Side-chain swaps in a minibinder against a Coriobacteriales leucine-rich repeat protein

The target was a leucine-rich repeat domain-containing protein from Coriobacteriales, possibly a single domain of it.

Target sequence: MATYDHANTNYWSYGHQSITDVTGMGNLCGVREMQHTFNSCTALVEVDLSGLDPSSLEDLTYTFGGCSALVTIWVDSDWALPASGVSGFQTFYQCTSLVGGAGTTYASSRAGYQYMRIDGVGGAGYLTAKTS

Starting binder sequence: MSEAKKELKELAKKVIEELKKGKYNAELFKKFSEMPIAEILPGLKKKVEDFKEILKENAKTEKDKMHAYAFFAMQVINEIEKQ

All structures and binding effects described here were predicted by computation, and none were measured.

The first trial made the swap A68Q in the binder's fourth helix. Each variant was compared with the template, the best design so far, which at this point was the starting binder. That binder had no reliable placement on the target, so the alanine had no identifiable partners. The variant was expected to be a weaker binder and was dropped. Glutamine added length and a polar amide, but the placement stayed uncertain, leaving no contacts to explain the result.

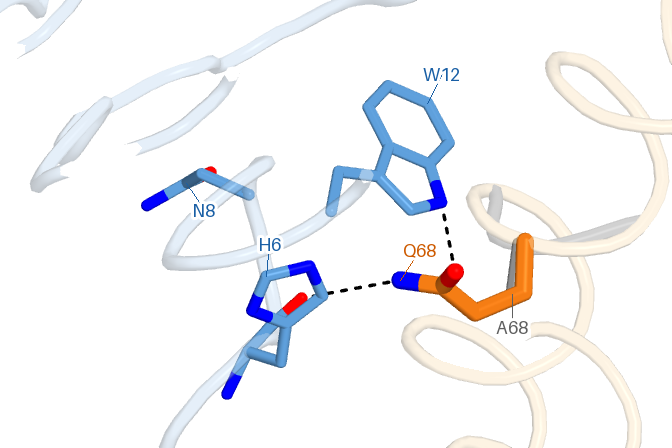
A68Q near the target's H6, N8 and W12, with the old binder laid onto the new pose, the old side chain in gray, the new one in orange and target residues in blue. The close-ups each come from a single predicted structure, whose polar contacts are dashed; a bond that most other predictions lack is treated as absent in the text.

The second trial, H67Q, replaced the neighboring histidine, whose contacts were likewise unknown. This variant too was expected to be a weaker binder. Glutamine can form some of the same hydrogen bonds as histidine but lacks its flat ring. Without a dependable model of either complex, the importance of that difference could not be judged.

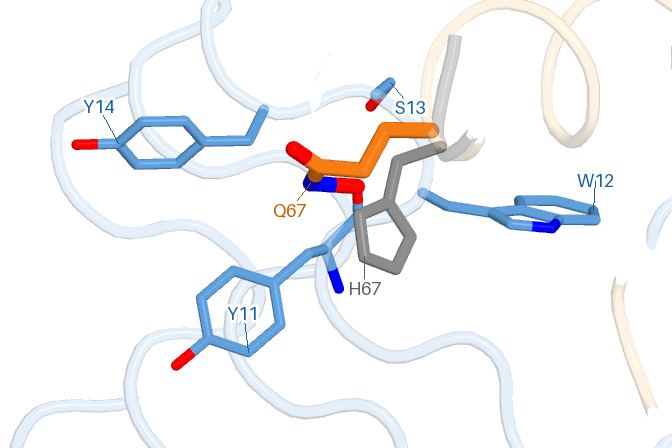
H67Q near the target's Y11, W12, S13 and Y14, with the old binder laid onto the new pose.

The third trial returned to the binder's A68, still without known partners, and made A68V. The prediction was for a weaker binder, and the position of the binder on the target remained unresolved. Valine branches close to the backbone and suits a helix less well than alanine. Since the helix-friendly glutamine had also lost, however, added bulk was the more plausible common cause.

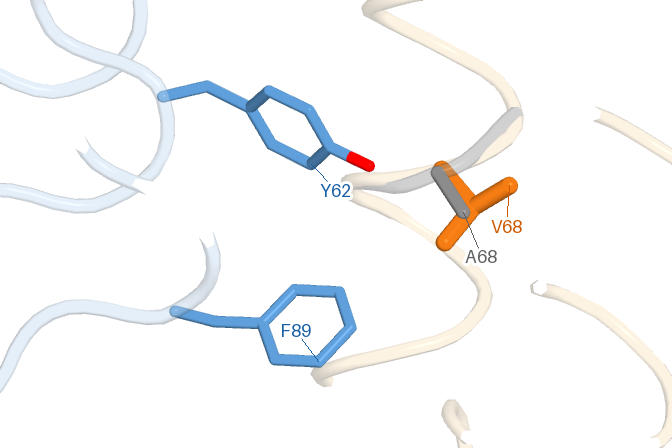
A68V with the target's Y62 and F89.

The fourth trial combined A70E and N78Y, both in the fourth helix and neither at a residue with established contacts. Together they were expected to make a weaker binder. One swap introduced a negative charge and the other a large aromatic ring, but no convincing complex emerged and their effects could not be separated.

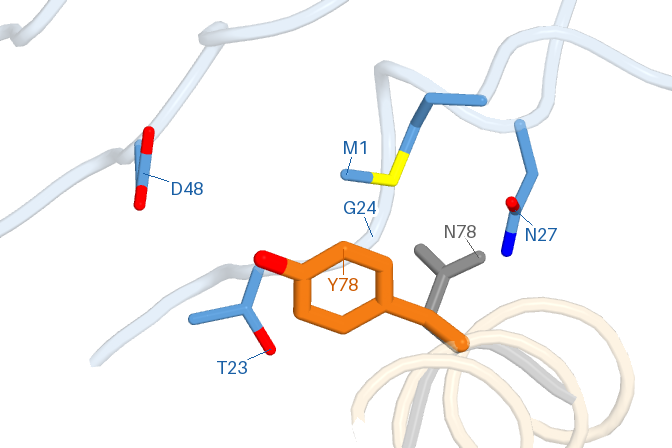
N78Y near the target's M1, T23, G24, N27 and D48, with the old binder laid onto the new pose.

In the fifth trial, A59G, in the loop before the binder's fourth helix, was paired with K63E in that helix. What the alanine and lysine touched was unknown. A weaker binder was expected. Glycine tends to loosen a loop, and glutamate reversed the charge at position 63. Either could have mattered, but the variant's placement was too uncertain to tell.

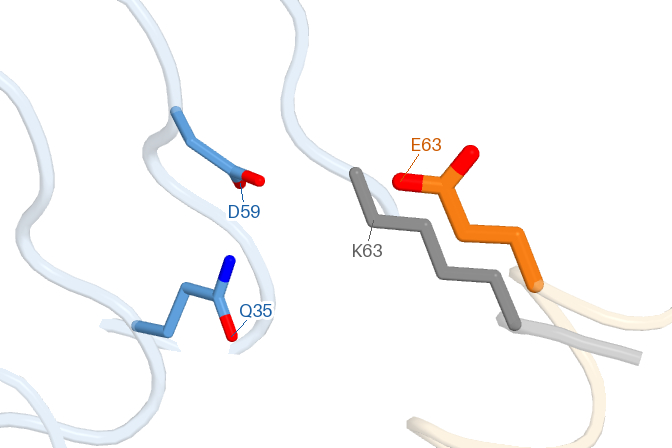
K63E with the target's Q35 and D59.

The sixth trial joined N58Q in the third helix to D64H in the fourth, again at residues with no assignable partners. The pair was expected to give a weaker binder than the template. It lengthened an amide side chain and exchanged an acid for a ring, without producing a trustworthy interface that might have explained the loss.

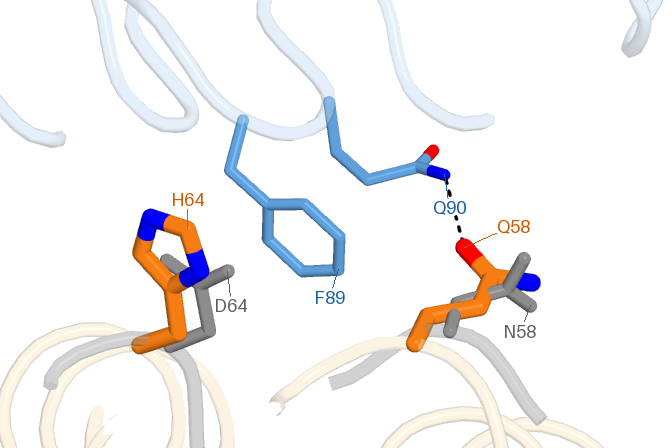
N58Q and D64H with the target's F89 and Q90.

The seventh trial changed the binder's loop alanine alone, as A59N, with its contacts still undefined. The variant was expected to be a weaker binder and gained no settled position on the target. Asparagine often fits well in loops, and no contact explained why it fared worse here. The starting binder remained the template.

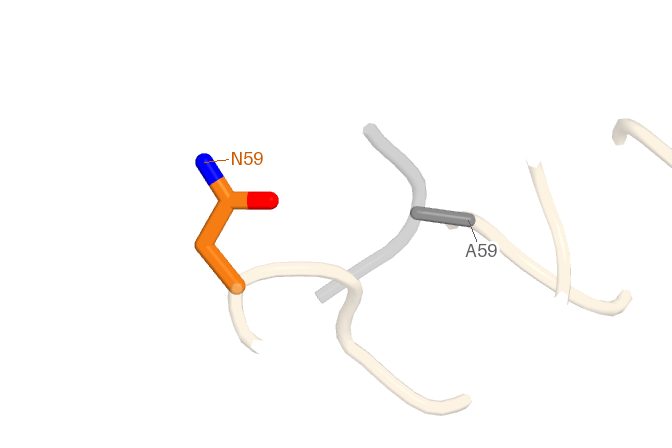
A59N, with the old binder laid onto the new pose and no target residue close enough to be drawn.

The eighth trial made F71N, exchanging a large hydrophobic side chain in the fourth helix for a small polar one. The phenylalanine had no known partners. This variant was expected to be a much stronger binder, and it became the template. The binder now took up a well-defined position against the target's loops, where its N71 hydrogen-bonded to the target's N39 and lay against the target's Y62 and Y93. The likely reason was a match of both size and polarity. A short amide could fit beside the tyrosines while satisfying a polar partner, whereas a phenyl ring needed more room and offered no comparable hydrogen bond.

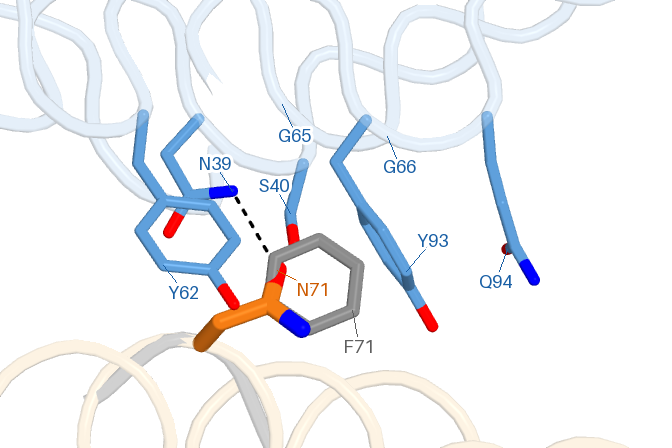
F71N with the target's N39, S40, Y62, Y93 and Q94.

The ninth trial, K20G, removed a lysine side chain in the binder's first helix that had rested against the target's Y11 and Y14. The result was expected to be a much weaker binder. Glycine kept no consistent contact with the target. Although lysine is usually thought of as a charge, its long hydrocarbon stem can cover aromatic rings, and losing that cover probably accounted for much of the drop. Glycine may also have destabilized the helix.

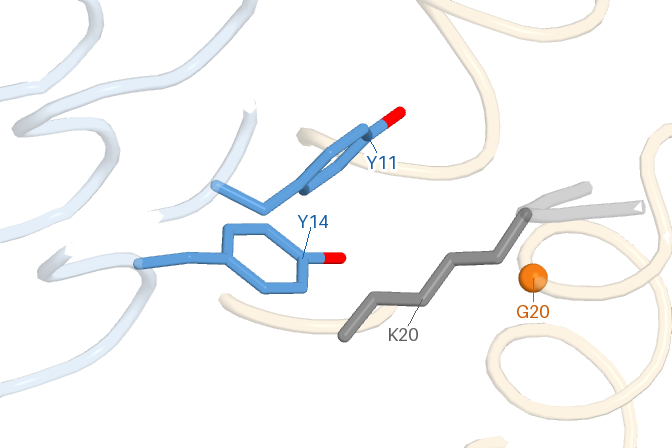
K20G with the target's Y11 and Y14.

The tenth trial combined K47R in the third helix with A59T in the loop. The lysine had only grazed the target's Q94, while the alanine had sat against the target's F89. The combination was expected to be a much weaker binder, and neither swap was kept. R47 lay against the target's Q94 and hydrogen-bonded to it, but T59 lost steady contact with the target. Elsewhere, the binder's M74 left the target's G15 for Y11, H36 and N39. The target's Y14 lost both its contact with the binder's K20 and a hydrogen bond from the backbone of the binder's A70. The losses around these aromatic rings may have outweighed the new hydrogen bond, though neither swap could be singled out.

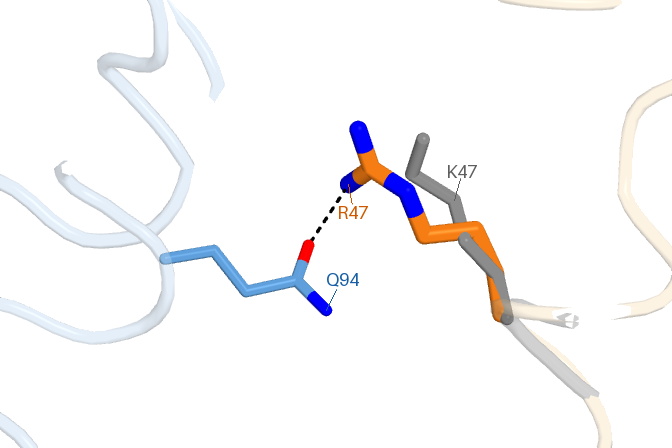
K47R with the target's Q94.

The eleventh trial made D64I in the fourth helix, where the aspartate had touched the target's F89. A much weaker binder was expected, and the complex was no longer well defined. A hydrophobic residue might seem a natural partner for phenylalanine, but aspartate near the start of a helix can stabilize that helix and remain comfortable in water. Isoleucine may have sacrificed those advantages while crowding the ring. The earlier loss with D64H was compatible with this reading, although another swap had accompanied it.

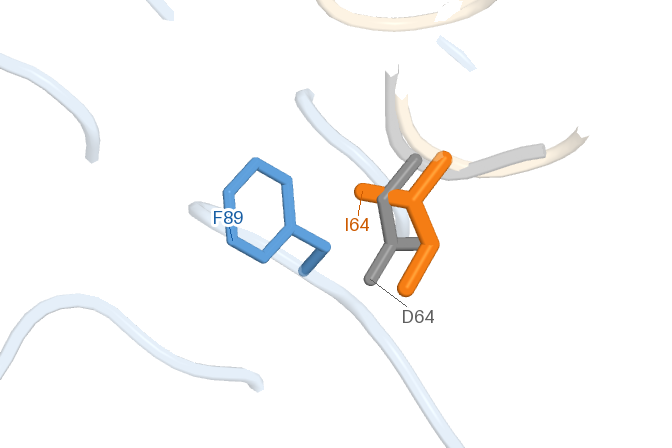
D64I with the target's F89.

The twelfth trial paired I54L with N71R. The binder's I54, in the third helix, had packed against the target's F89 and Y93, and its N71 had hydrogen-bonded to the target's N39 beside Y62 and Y93. The variant was expected to be a much weaker binder, and it had no reliable placement. Arginine may have been too long for a site where asparagine had outdone phenylalanine. Leucine also changed the shape presented to the aromatic rings, so the loss could not be assigned to arginine alone.

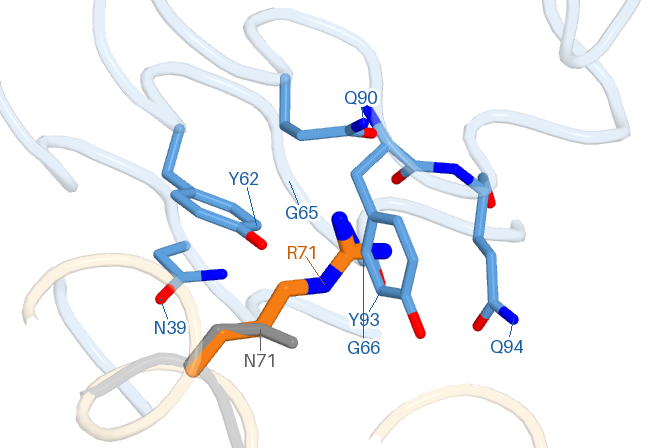
N71R near the target's N39, Y62, Q90, Y93 and Q94, with the variant laid onto the earlier design's pose.

The thirteenth trial made N71I by itself, again replacing the amide that met the target's N39, Y62 and Y93. This was expected to be a much weaker binder, and the defined interface disappeared. Isoleucine is far closer to asparagine in size than phenylalanine or arginine is, but its branched side chain cannot form hydrogen bonds. Taken together, the variants suggested that the site needed both compactness and a polar group suited to the target's N39.

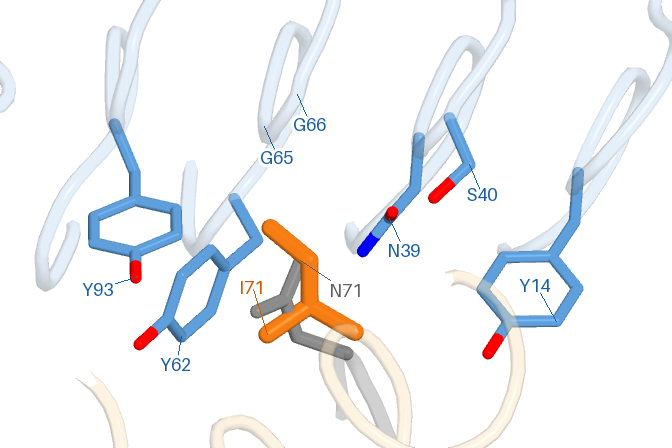
N71I with the target's N39, S40, Y62 and Y93.

In the fourteenth trial, M74T shortened a residue of the fourth helix that had lain across the target's Y14 and G15. The prediction was a much weaker binder, with no dependable position on the target. Methionine is long and flexible enough to mold itself over a ring and the exposed backbone of a glycine. Threonine, short, branched and partly polar, probably left that surface uncovered.

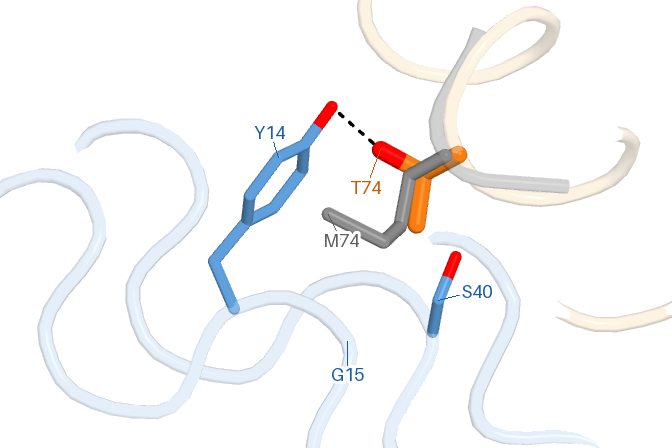
M74T with the target's Y14, G15 and S40.

The fifteenth trial, N78Q, lengthened an amide side chain farther along the same helix, where asparagine had touched the target's Q17. The variant was expected to be a stronger binder and replaced the template. Q78 kept the contact with the target's Q17 and added hydrogen bonds to the backbone of the target's G15 and S40. The binder's Q75 also formed a hydrogen bond to the target's Q94. An extra methylene group apparently brought the amide within reach of backbone groups that asparagine had missed.

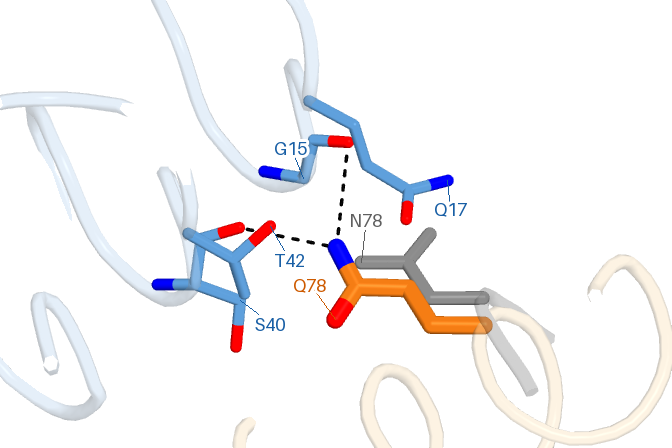
N78Q with the target's G15, Q17, S40 and T42.

The sixteenth trial combined L19S in the first helix with N58K in the third. The leucine had just brushed the target's Y11, and the asparagine had rested on the target's F89. The pair was expected to make a stronger binder, and both swaps entered the template. The contacts did little to explain the gain: S19 still only brushed the target's Y11, K58 still rested on its F89, and the hydrogen bond from the binder's Q75 to the target's Q94 was lost. Lysine may have covered the ring better or steadied its own helix, but neither swap was tested alone.

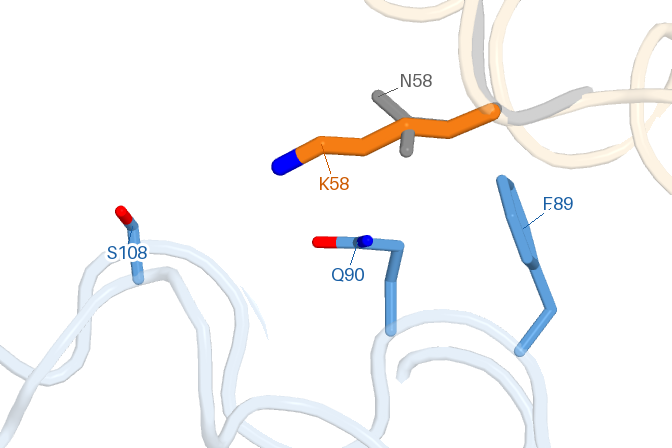
N58K with the target's F89, Q90 and S108.

The seventeenth trial made K20H, replacing the lysine that lay against the target's Y11 and Y14. This variant was expected to be a weaker binder and was set aside. Histidine retained the contact with Y11 but lost the one with Y14. Its shorter, stiffer side chain probably could not span both tyrosines, which fitted the larger loss seen when glycine had touched neither.

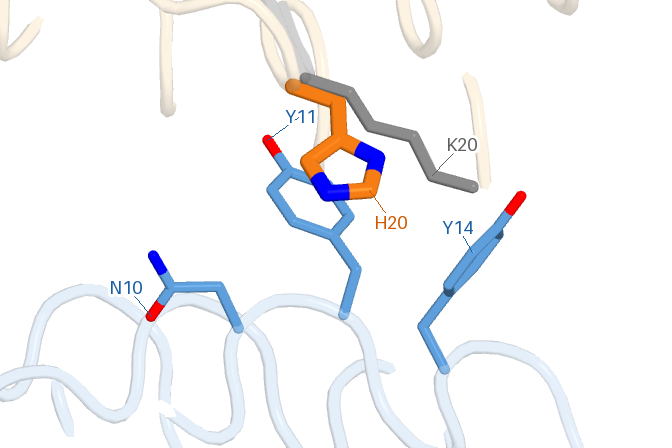
K20H with the target's N10, Y11 and Y14.

The eighteenth trial made A68W in the fourth helix, where alanine made only faint contact with the target's Y62 and F89. A much weaker binder was expected, and the placement became uncertain. Faint contact need not mean spare room. Glutamine and valine had also lost at this position in the starting binder, suggesting that a small side chain allowed close approach to the target or proper packing of the binder's own helices.

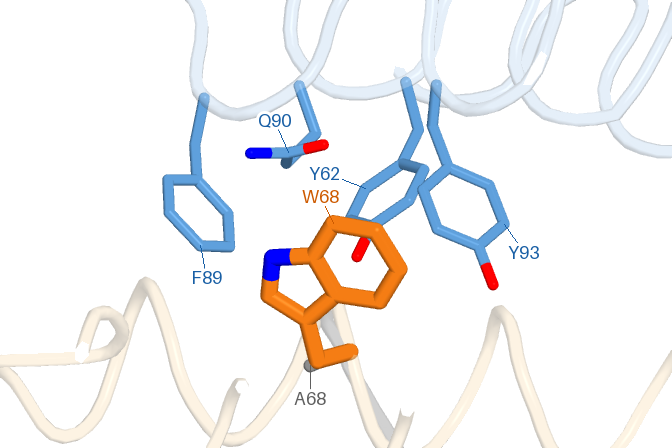
A68W near the target's Y62, F89, Q90 and Y93, with the variant laid onto the earlier design's pose.

The nineteenth trial paired I16F with K20M in the first helix. The isoleucine had packed against the target's Y14, and the lysine against its Y11 and Y14. The variant was expected to be a much weaker binder and lost its defined interface. Phenylalanine may have crowded the target's Y14, or methionine, despite its similar reach, may have lacked a useful attraction between lysine's charge and the rings. The trial could not distinguish these possibilities.

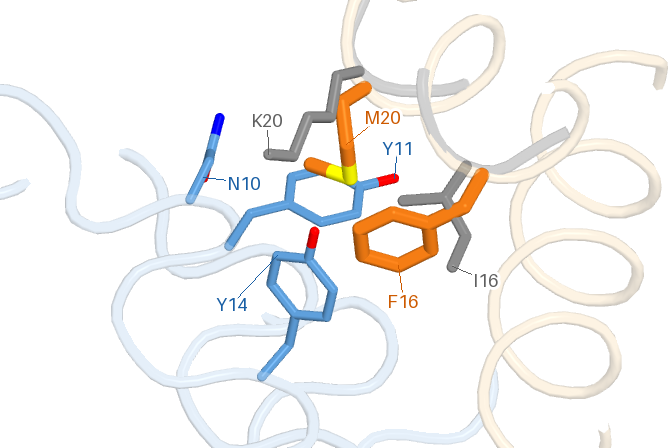
K20M and I16F near the target's N10, Y11 and Y14, with the variant laid onto the earlier design's pose.

The best design overall came from the sixteenth trial and carried L19S, N58K, F71N and N78Q. It was expected to be a much stronger binder than the starting design, and its interface was modelled with confidence.

Final binder sequence: MSEAKKELKELAKKVIEESKKGKYNAELFKKFSEMPIAEILPGLKKKVEDFKEILKEKAKTEKDKMHAYANFAMQVIQEIEKQ

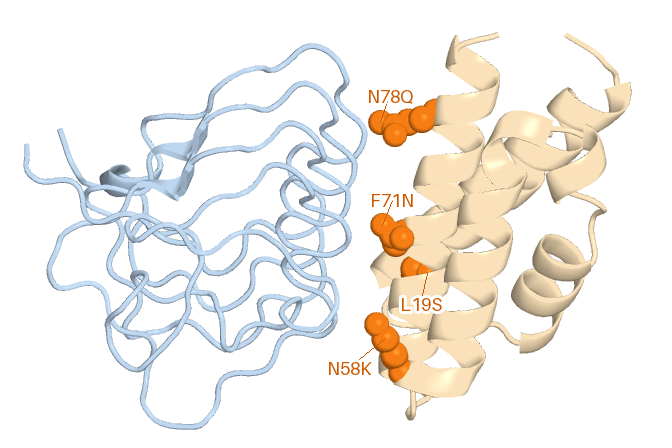
The whole final complex, with the target in pale blue, the binder in pale orange and the side chains that differ from the start as orange spheres.

Against this target, the predictions favored a binder whose fourth helix laid well-sized polar groups across the target's loops. The central requirement was a compact amide at binder position 71, hydrogen-bonded to the target's N39 between Y62 and Y93. Position 78 favored the longer glutamine, which reached the backbone of the target's S40 and touched Q17. Position 74 favored a long, flexible methionine, which in the final model covered the target's Y11, Y14, H36, N39 and S40. The binder's H67 hydrogen-bonded to the target's H36 and lay against Q35, T61 and Y62, while the binder's K63 formed a salt bridge with the target's D59.

On the flanks, the predictions favored keeping the target's aromatic rings covered. The binder's I16 met the target's Y14, and a long lysine at position 20 spanned both Y11 and Y14. The binder's I54, K58, A59 and D64 surrounded the target's F89, and its D50 and Q75 hydrogen-bonded to the target's Y93, although several of these residues were never varied alone. The swaps to avoid, on these predictions, were bulky or hydrophobic residues at position 71, enlargement of A68, shortening of K20 or M74, and a branched hydrophobe at position 64. Even beside aromatic rings, reach and polar fit appeared to matter more than added hydrophobic bulk.